# Minibinder Variants Against a Bacterial Heptose Kinase

The target is bacterial D-glycero-beta-D-manno-heptose-7-phosphate kinase.

Target sequence: MRLSSKSYFGLGFKNINCIENLLELLSANGFLVQVILRGNDKNMNSCPIERPKIHPDLELMAQKKLLVIGDLVLDQYIWGDVNRISPEAPVPVVEVQKETFRLGGAANVACNIASLSGQVEVVGLVGADENGEKLISLLQEQSVTTSAVRVDNNRPTSTKTRIIAGNQQIVRIDKESTQYSVQPLHSQLLSVILEKVDTVDAVIFADYDKGVVNSELIRAVTSKTKLNRIPVTVDPKVENFWSYEGVTSITPNQKEASIAVGIRILDQKTLLKVGQKILERLDLAHLLITRGEHGMSLFEKTSEGQLKVQHIETKAQDVFDVTGAGDTVIAVFTMALSAGLTPFQAAQMANMAGGIVVTEVGCVAVDRKKLNRFWEQ

Starting minibinder: MSEREFDFAVYVLLNIVRRFARRYEEIRGDPEAVERLKERLQRFLERKAERFGVTLEELLEGLFEMVRS

This is the structural model for those sequences.
């Protein structure tokens, strides 16, 4: 029996007080919280009375170590006002009010794992520039291990800068390279990755077609992970879609899957055709196609070689087509697989987490004023 | 909603709420900003409670219990 804490509920307008209490508890890491959690540890190293409140599967997932290999992206937002036209050219002058950053690509996948208490290391490339230093700093703030991130003097850090004024995106500036790394960096990356594969419970490839993920790397890693029997998942890119042969699973969205196969998914029949073709051509253990408001479809082969498909529904009004949901999906899906959950259980958890994150992150297309207030925090 | 599903939902939500708590610490000297943050978090949790088929009170209780464990 637990000591009863003071009720945080039960009075209509007092929910705002419970909100503040929750924020205080989490932000201060107060002495009272430490005293309560510490308990009576001398006699309780094997205490049979107190059980974890987290379901055992969730606790096990949080103990897993994942390696995220892929394209690191820095998303930069410059918020401003337009009050005049340039005297130099017929273009607006943006008066900058605020600058914000988000991690993208493989960096965001890694941050999703860390935010769910998973252990994560990221491997990728940055340029010898301020954005590379910023990207690494932001990852470290999220408790992502960055010791395997390499500086490539032959490329800028992949950066997408969005200039926003008057609730509209004025311009997007992309600074990136799609070229593969050259020697000796290429061999150094491969060597470090293969060494780290022995020390992790799962591998994620986050492919954004920025020169890190290629078929040589995939083949080398999958040859080793099949021996270790650890999952390898890919957040795919259409440009490299058929390079992922032999991985455990990939998580394309419906549009990516349609484009890759050359069959537009319009109904159940075309969905099954596309899913079967991908599953067989890449020799996958399973395939997870994300379908936005229609949820997800998990494709597997039975022991008899027949196609098995399971659908997972999502409430339509809570789902928007926003960047970032896919990163949460692959992060949770892979964490669950690494913990020994079935592919269907992993997909169910990924779908729930993705739905939660989408409403937190992306009402972008629906209400730009809400997005501005969100980013100003 | 099953106990397992609820526990996972609370687990995911708690990591998002921790982001609000970090922001709260940064702005605690500005009462207007604090009130806006609290209202944003309350509306967010209300929407999630509705999605899960639970009351806001049940969701908040789950969050508090997860923090204390």
């Amino acid at each position: 029996m637990r000591l009863s804490s003071k009720s945080y509920f039960g009075l209509g307008f007092k929910n705002i007080n419970c909100i503040e209490n929750l924020l205080e508890l989490l932000s201060a890491n107060g002495f009272l919280v430490q005293v309560i959690l510490r308990g009576n540890d001398k006699n309780m190293n094997s205490c049979p009375i107190e059980r974890p409140k987290i379901h055992p599967d969730l606790e096990l997932m949080a103990q897993k170590k994942l390696l995220v290999i892929g394209d690191l992206v820095l998303d930069q937002y410059i918020w401003g006002d337009v009050n005049r036209i340039s005297p130099e050219a017929p273009v607006p002058v943006v008066e900058v009010q605020k600058e914000t950053f988000r991690l993208g690509g493989a960096a965001n996948v890694a941050c999703n794992i860390a935010s769910l208490s998973g252990q994560v290391e990221v491997v990728g490339l940055v340029g010898a520039d301020e954005n590379g230093e910023k990207l690494i700093s932001l990852l470290q703030e999220q408790s992502v291990t960055t010791s395997a991130v390499r500086v490539d003097n032959n490329r800028p850090t992949s950066t997408k800068t969005r200039i926003i004024a008057g609730n509209q995106q004025i311009v997007r500036i992309d600074k990136e390279s799609t070229q593969y790394s050259v020697q000796p960096l290429h061999s150094q990356l491969l060597s470090v990755i293969l060494e780290k594969v022995d020390t992790v419970d799962a591998v994620i490839f986050a492919d954004y077609d920025k020169g890190v993920v290629n078929s040589e790397l995939i083949r080398a890693v999958t040859s080793k992970t099949k021996l270790n029997r650890i999952p390898v998942t890919v957040d795919p890119k259409v440009e490299n879609f058929w390079s992922y042969e032999g991985v455990t699973s990939i998580t394309p969205n419906q549009k990516e899957a349609s484009i890759a196969v050359g069959i537009r998914i319009l109904d159940q029949k075309t969905l099954l055709k596309v899913g079967q073709k991908i599953l067989e051509r890449l020799d996958l253990a399973h395939l997870l196609i994300t379908r936005g408001e229609h949820g997800m479809s998990l494709f597997e082969k039975t022991s008899e070689g027949q196609l098995k498909v399971q659908h997972i529904e999502t409430k339509a009004q809570d789902v928007f087509d926003v960047t970032g949901a896919g990163d949460t999906v692959i992060a949770v899906f892979t964490m669950a697989l690494s913990a020994g959950l079935t592919p269907f259980q992993a997909a169910q958890m990924a779908n729930m987490a993705g739905g939660i994150v989408v409403t937190e992150v992306g009402c972008v297309a629906v209400d730009r004023k809400k997005l501005n207030r969100f980013w100003e925090q | 909603m099953s106990e397992r599903e609820f526990d996972f939902a609370v687990y995911v939500l708690l990591n998002i709420v921790r982001r609000f708590a970090r922001r709260y610490e940064e702005i605690r000297g500005d009462p207007e900003a604090v009130e806006r943050l609290k209202e944003r978090l309350q509306r967010f949790l209300e929407r999630k409670a509705e999605r899960f088929g639970v009351t806001l009170e049940e969701l908040l209780e789950g969050l508090f219990e997860m923090v204390r464990s």

All structures and outcomes here are computed rather than measured, and each effect comes from comparing predicted interfaces.

## 1. Arg23Ser/Lys38Asp/Phe64Pro

Arg23Ser/Lys38Asp/Phe64Pro loses in predicted binding to the template, the best design so far, which here is the starting sequence. The swaps fall one in each binder helix. Neither design docks convincingly, so contacts cannot explain the difference, although proline may disrupt helix 3.

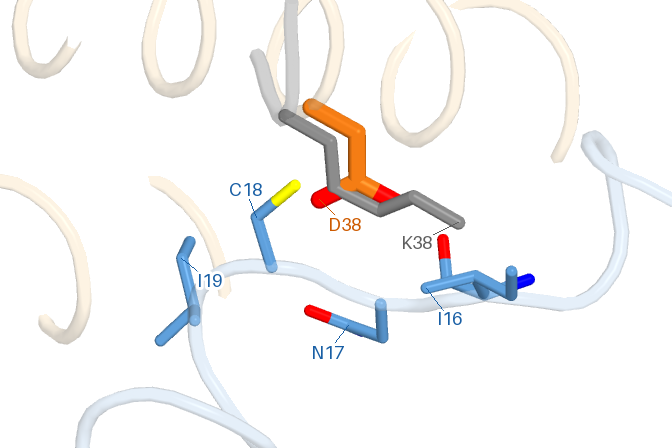
Lys38Asp near target Ile16, Asn17, Cys18 and Ile19, with the old binder overlaid on the new pose (old side chain gray, new orange, target blue). Here and below, any dashes link polar atoms that lie close in one sampled model; the description keeps to bonds found in a majority of the models.

## 2. Asn15Gln/Lys48Ile/Thr55Glu

The predicted binding outlook for Asn15Gln/Lys48Ile/Thr55Glu is strongly positive. A defined pose emerges, with Ile48 on binder helix 2 resting against target Ile356 and Thr359. Gln15 on helix 1 grazes target Ser115 and Leu116, while Glu55, in a loop, finds no lasting partner. Replacing a charge with a branched hydrocarbon plausibly suits the largely nonpolar patch, though no swap is tested alone. This variant becomes the template.

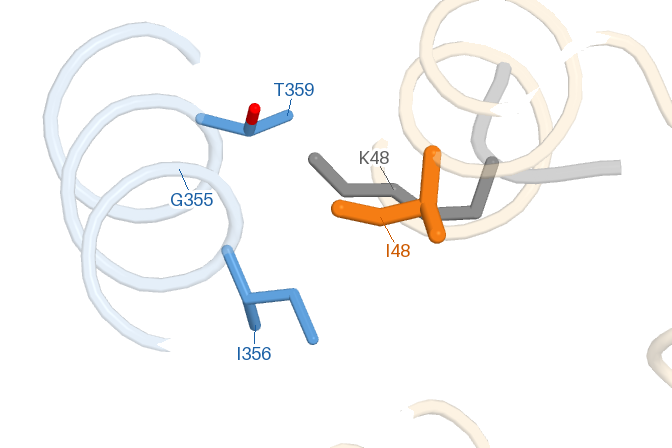
Lys48Ile beside target Gly355, Ile356 and Thr359.

## 3. Ala9Leu/Val17Ala

After Ala9Leu/Val17Ala, modelled binding is stronger. On helix 1, Ala9 reaches only target Met352, whereas the longer leucine also reaches Ile356. Position 17 gives up packing against target Leu22 and Leu26 for glancing contact with Leu23 and Leu26. Binder Phe8 gains target Met352, and binder Asp7 hydrogen-bonds to the target's His55 backbone, although binder Leu13 and Ser69 lose contacts. The helix may be seating better overall, and both swaps are kept.

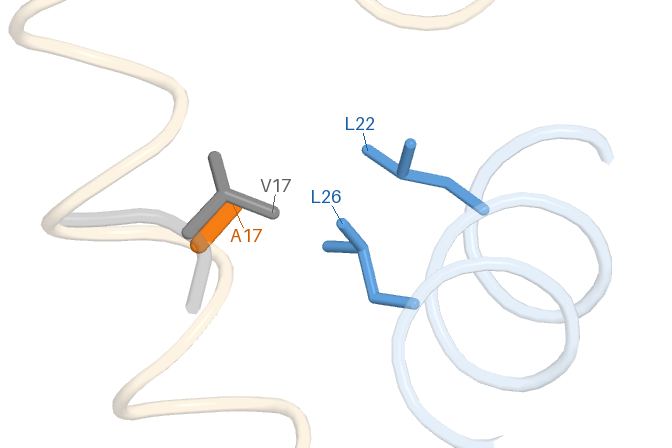
Val17Ala beside target Leu22 and Leu26.

## 4. Tyr11Gln/Leu45Asn/Arg47Gln

When Tyr11Gln/Leu45Asn/Arg47Gln is introduced, the predicted complex is much weaker, and no reliable pose remains. In the template, Tyr11 lies against target Leu116 and hydrogen-bonds to its backbone and to Ser117, a dual role that glutamine probably cannot reproduce. On helix 2, Arg47 contacts target Cys363 and Leu45 brushes target Ile19, so their replacement may also contribute. The template stands.

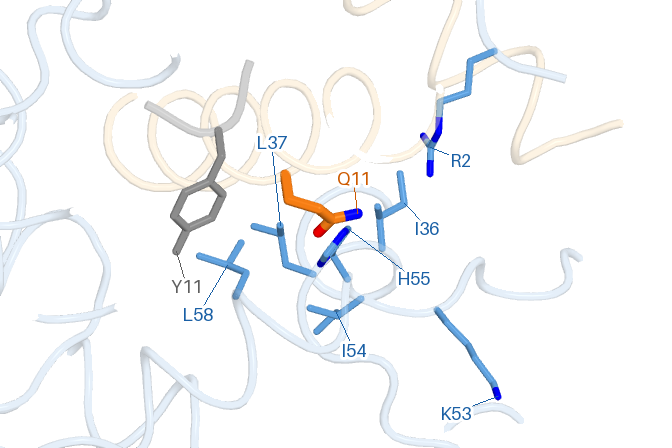
Tyr11Gln with target Leu37, Ile54, His55 and Leu58.

## 5. Phe6Gln/Val67Pro

Phe6Gln/Val67Pro against the template gives a large predicted advantage to the template. Position 6 has no persistent target contact with either side chain. Val67 on helix 3 sits against target Leu25 and Leu26, whereas proline merely skims target Ile49. Proline lacks the amide hydrogen that helices need and may distort this end of the binder. Binder Tyr11 also loses its bond to the target's Leu116 backbone.

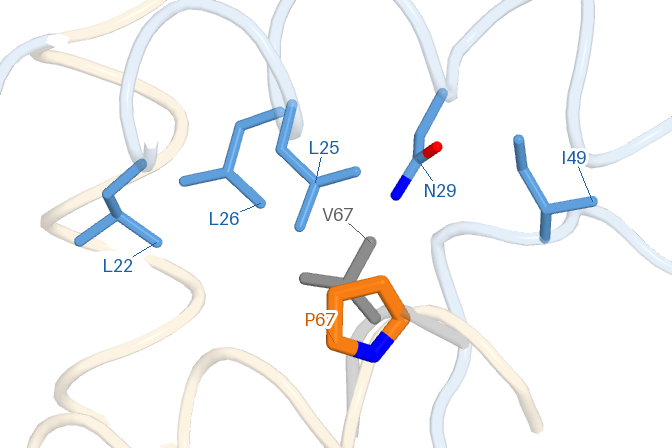
Val67Pro with target Leu22, Leu25, Leu26 and Ile49.

## 6. Ser2Glu/Leu9Arg/Ala17Met

For Ser2Glu/Leu9Arg/Ala17Met, the predicted outlook is strongly negative, and the docking becomes uncertain. Ser2 has no regular partner to lose. Arginine at position 9, however, would bring a charge against target Met352 and Ile356, and methionine at 17 might crowd target Leu23 and Leu26. Either could be responsible, and the swaps are discarded.

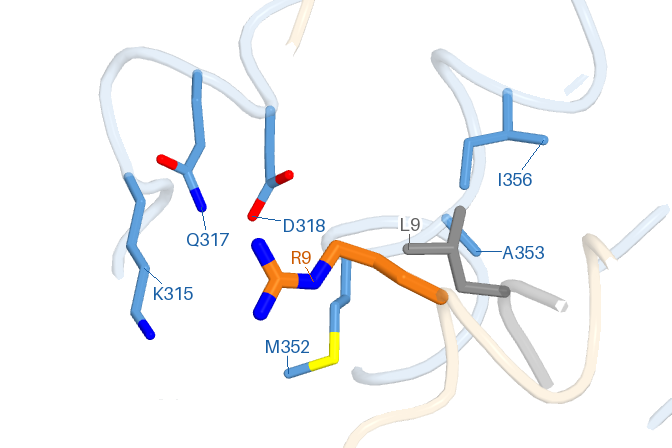
Leu9Arg near target Gln317, Met352, Ala353 and Ile356.

## 7. Arg18Leu/Tyr24His/Arg40Ile

Computed binding after Arg18Leu/Tyr24His/Arg40Ile is about the same. Leu18 keeps target Leu26 and adds Gly30 and Gln34. His24 retains target Leu23 but loses the tyrosine's hydrogen bond to target Glu24. Ile40 exchanges a salt bridge with target Asp367 for packing against Cys363, Asp367 and Leu371. Added nonpolar contact may offset the lost polar bonds, and the template is unchanged.

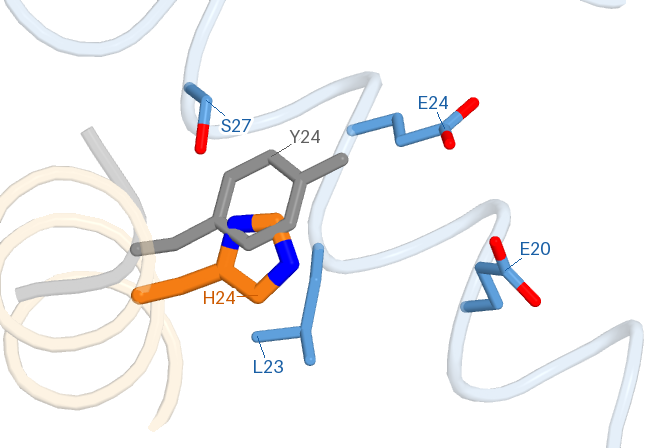
Tyr24His beside target Glu20, Leu23, Glu24 and Ser27.

## 8. Gln42Tyr/Ile48Gln/Glu65Trp

With Gln42Tyr/Ile48Gln/Glu65Trp, the modelled complex is weaker. Tyr42 meets target Ile19 as glutamine does, and Trp65 gains packing against target Arg51 and Pro52, with a hydrogen bond to the latter's backbone. Polar Gln48, however, only grazes target Ile356 and Thr359, and binder Arg43 loses its salt bridge to target Asp367. Loosening along helix 2 probably outweighs the gains, so the template remains.

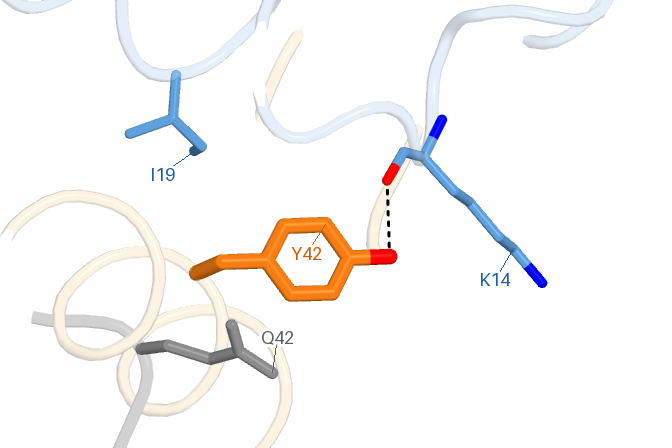
Gln42Tyr beside target Lys14 and Ile19.

## 9. Glu5Leu/Phe44Tyr/Arg68Lys

Between Glu5Leu/Phe44Tyr/Arg68Lys and the template, the predicted advantage goes to the template. Leu5 touches target Gln348 and Met349 but cannot form the glutamate's hydrogen bond to Gln348, and it leaves Met352. Tyr44 keeps target Thr359 and Glu360 while losing Cys363, perhaps because its hydroxyl displaces the ring. Position 68 is marginal with either basic residue. The cost may thus lie at position 5, 44 or both.

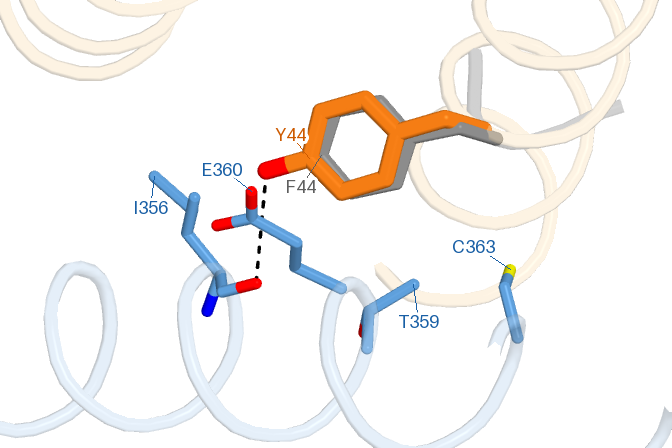
Phe44Tyr against target Ile356, Thr359, Glu360 and Cys363.

## 10. Phe20Lys/Phe44His/Phe52Ile

The computed outlook for Phe20Lys/Phe44His/Phe52Ile is sharply negative, with no dependable binding mode. In the template, Phe44 and Phe52 on helix 2 together cover target Met352, Ile356, Thr359, Glu360 and Cys363. A more polar histidine and a smaller isoleucine probably cover this surface poorly. Phe20 has little contact beyond brushing target Leu23, but could support the binder's fold. None of the swaps is kept.

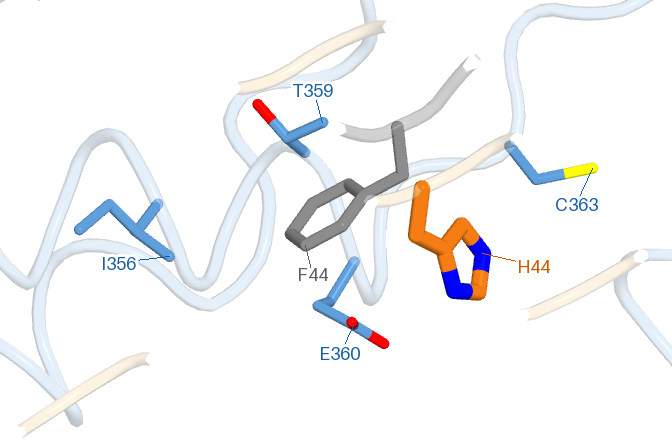
Phe44His near target Ile356, Thr359, Glu360 and Cys363.

## 11. Phe20Tyr/Glu61Ala/Arg68Leu

Following Phe20Tyr/Glu61Ala/Arg68Leu, predicted binding is stronger. Arg68 only skims target Tyr8, whereas leucine settles against target Leu25, Gln34 and Leu37, and its backbone hydrogen-bonds to target Arg38. Tyr20 adds a faint contact with target Glu360, and Ala61 gives up one with target Phe9. Binder Phe44 also gains target Ile356. Nonpolar packing at the end of helix 3 is a likely, though not isolated, explanation. This variant is the new template.

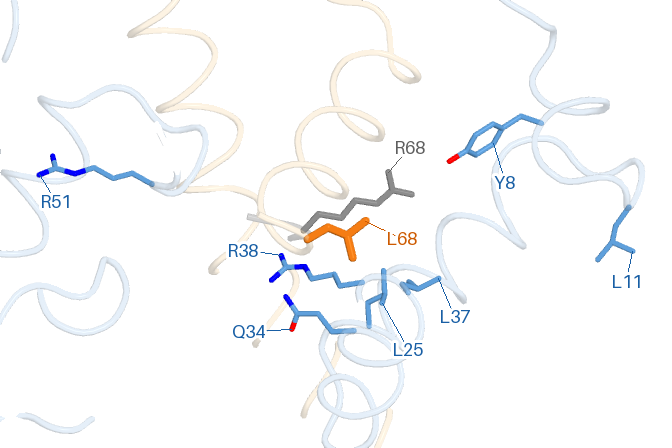
Arg68Leu among target Tyr8, Leu25, Gln34, Leu37 and Arg38.

## 12. Leu9Tyr/Leu56Ala

Once Leu9Tyr/Leu56Ala is introduced, the predicted complex is far weaker. Tyr9 still contacts target Met352 and Ile356, and position 56 stays off the interface, so local contacts do not explain the drop. Elsewhere, binder Arg51 loses its hydrogen bond to target Gln317, and binder Phe64 loses target Cys18. The bulky ring may shift the helices, or alanine may loosen the binder's core. The template is retained.

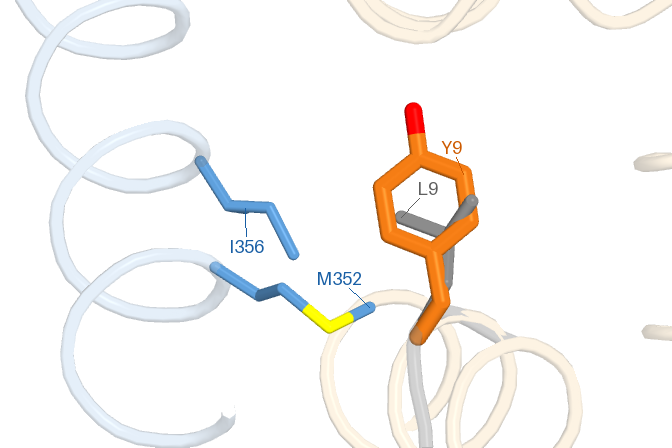
Leu9Tyr against target Met352 and Ile356.

## 13. Glu57Asp/Leu68Met

Glu57Asp/Leu68Met against the template is a near tie in computed binding. Asp57 meets target Lys14 instead of grazing Ser5. Met68 keeps target Leu25 and Leu37 and adds Tyr8, but loses Gln34 and the backbone bond to Arg38. The site seems to accept either nonpolar side chain, and the template keeps its leucine.

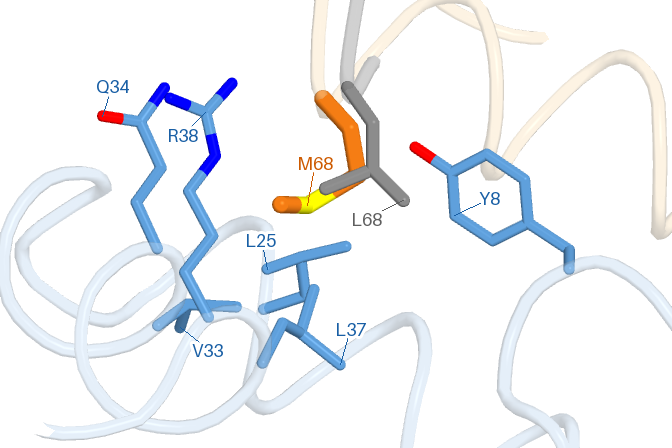
Leu68Met among target Tyr8, Leu25, Gln34, Leu37 and Arg38.

## 14. Leu45Pro/Glu58Gln/Leu60Gln

The modelled outlook for Leu45Pro/Glu58Gln/Leu60Gln is negative, and the binder moves on the target. Pro45 lies against target Gly30 and Phe31 rather than near Ile19. Gln60 trades packing against target Cys18 for a hydrogen bond to the Gly30 backbone, while position 58 remains unengaged. Binder Leu14, Arg18 and Ala21 all leave target Leu26. A proline within helix 2 and a polar residue at 60 may both disturb the bundle, and the template stays.

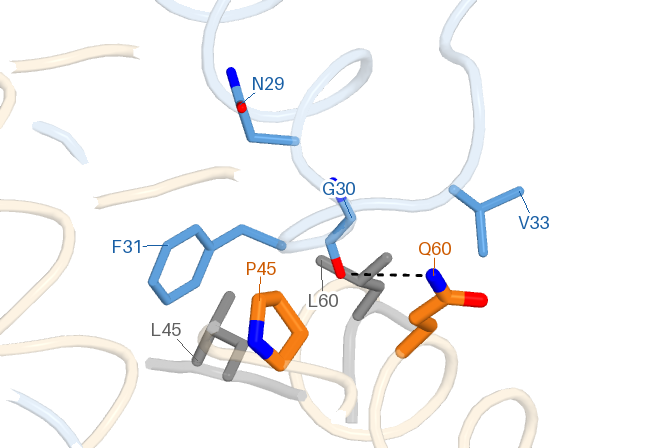
Leu60Gln and Leu45Pro near target Asn29, Gly30, Phe31 and Val33, with the old binder overlaid on the new pose.

## What the target wants from a binder

The best design is variant 11, which carries Asn15Gln/Lys48Ile/Thr55Glu, Ala9Leu/Val17Ala and Phe20Tyr/Glu61Ala/Arg68Leu. It has a confidently modelled interface and is predicted to bind far better than the start.

Final minibinder: MSEREFDFLVYVLLQIARRYARRYEEIRGDPEAVERLKERLQRFLERIAERFGVELEELLAGLFEMVLS

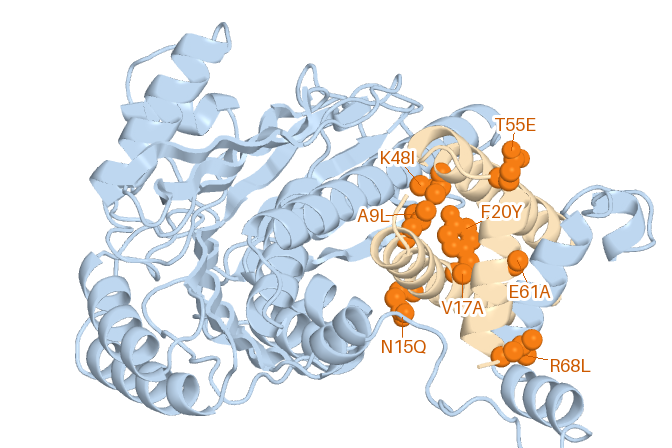
The final complex, with the target pale blue, the binder pale orange and side chains that differ from the start as orange spheres.

The predictions favor nonpolar coverage of two target surfaces. The helix bearing target Met352, Ile356 and Thr359 takes aromatic rings at binder positions 8, 44 and 52 and aliphatic side chains at 9, 12 and 48. The patch around target Leu22, Leu25, Leu26 and Leu37 takes binder Leu14, Leu63, Phe64, Val67 and a leucine or methionine at 68.

Polar contacts complete the modelled interface. Binder Tyr11 hydrogen-bonds to target Leu116 and Ser117, and binder Glu5 to target Gln348. Binder Arg4, Arg19, Arg28, Lys38, Arg40 and Arg43 pair with target carboxylates, although a variant lacking the Arg40 bridge fares about as well.

Because the swaps come in groups, individual assignments remain inferences. With that caveat, the predictions argue against proline in the helices, charge or a large ring at binder position 9, polar replacements at 44, 48 and 60, and removal of Tyr11.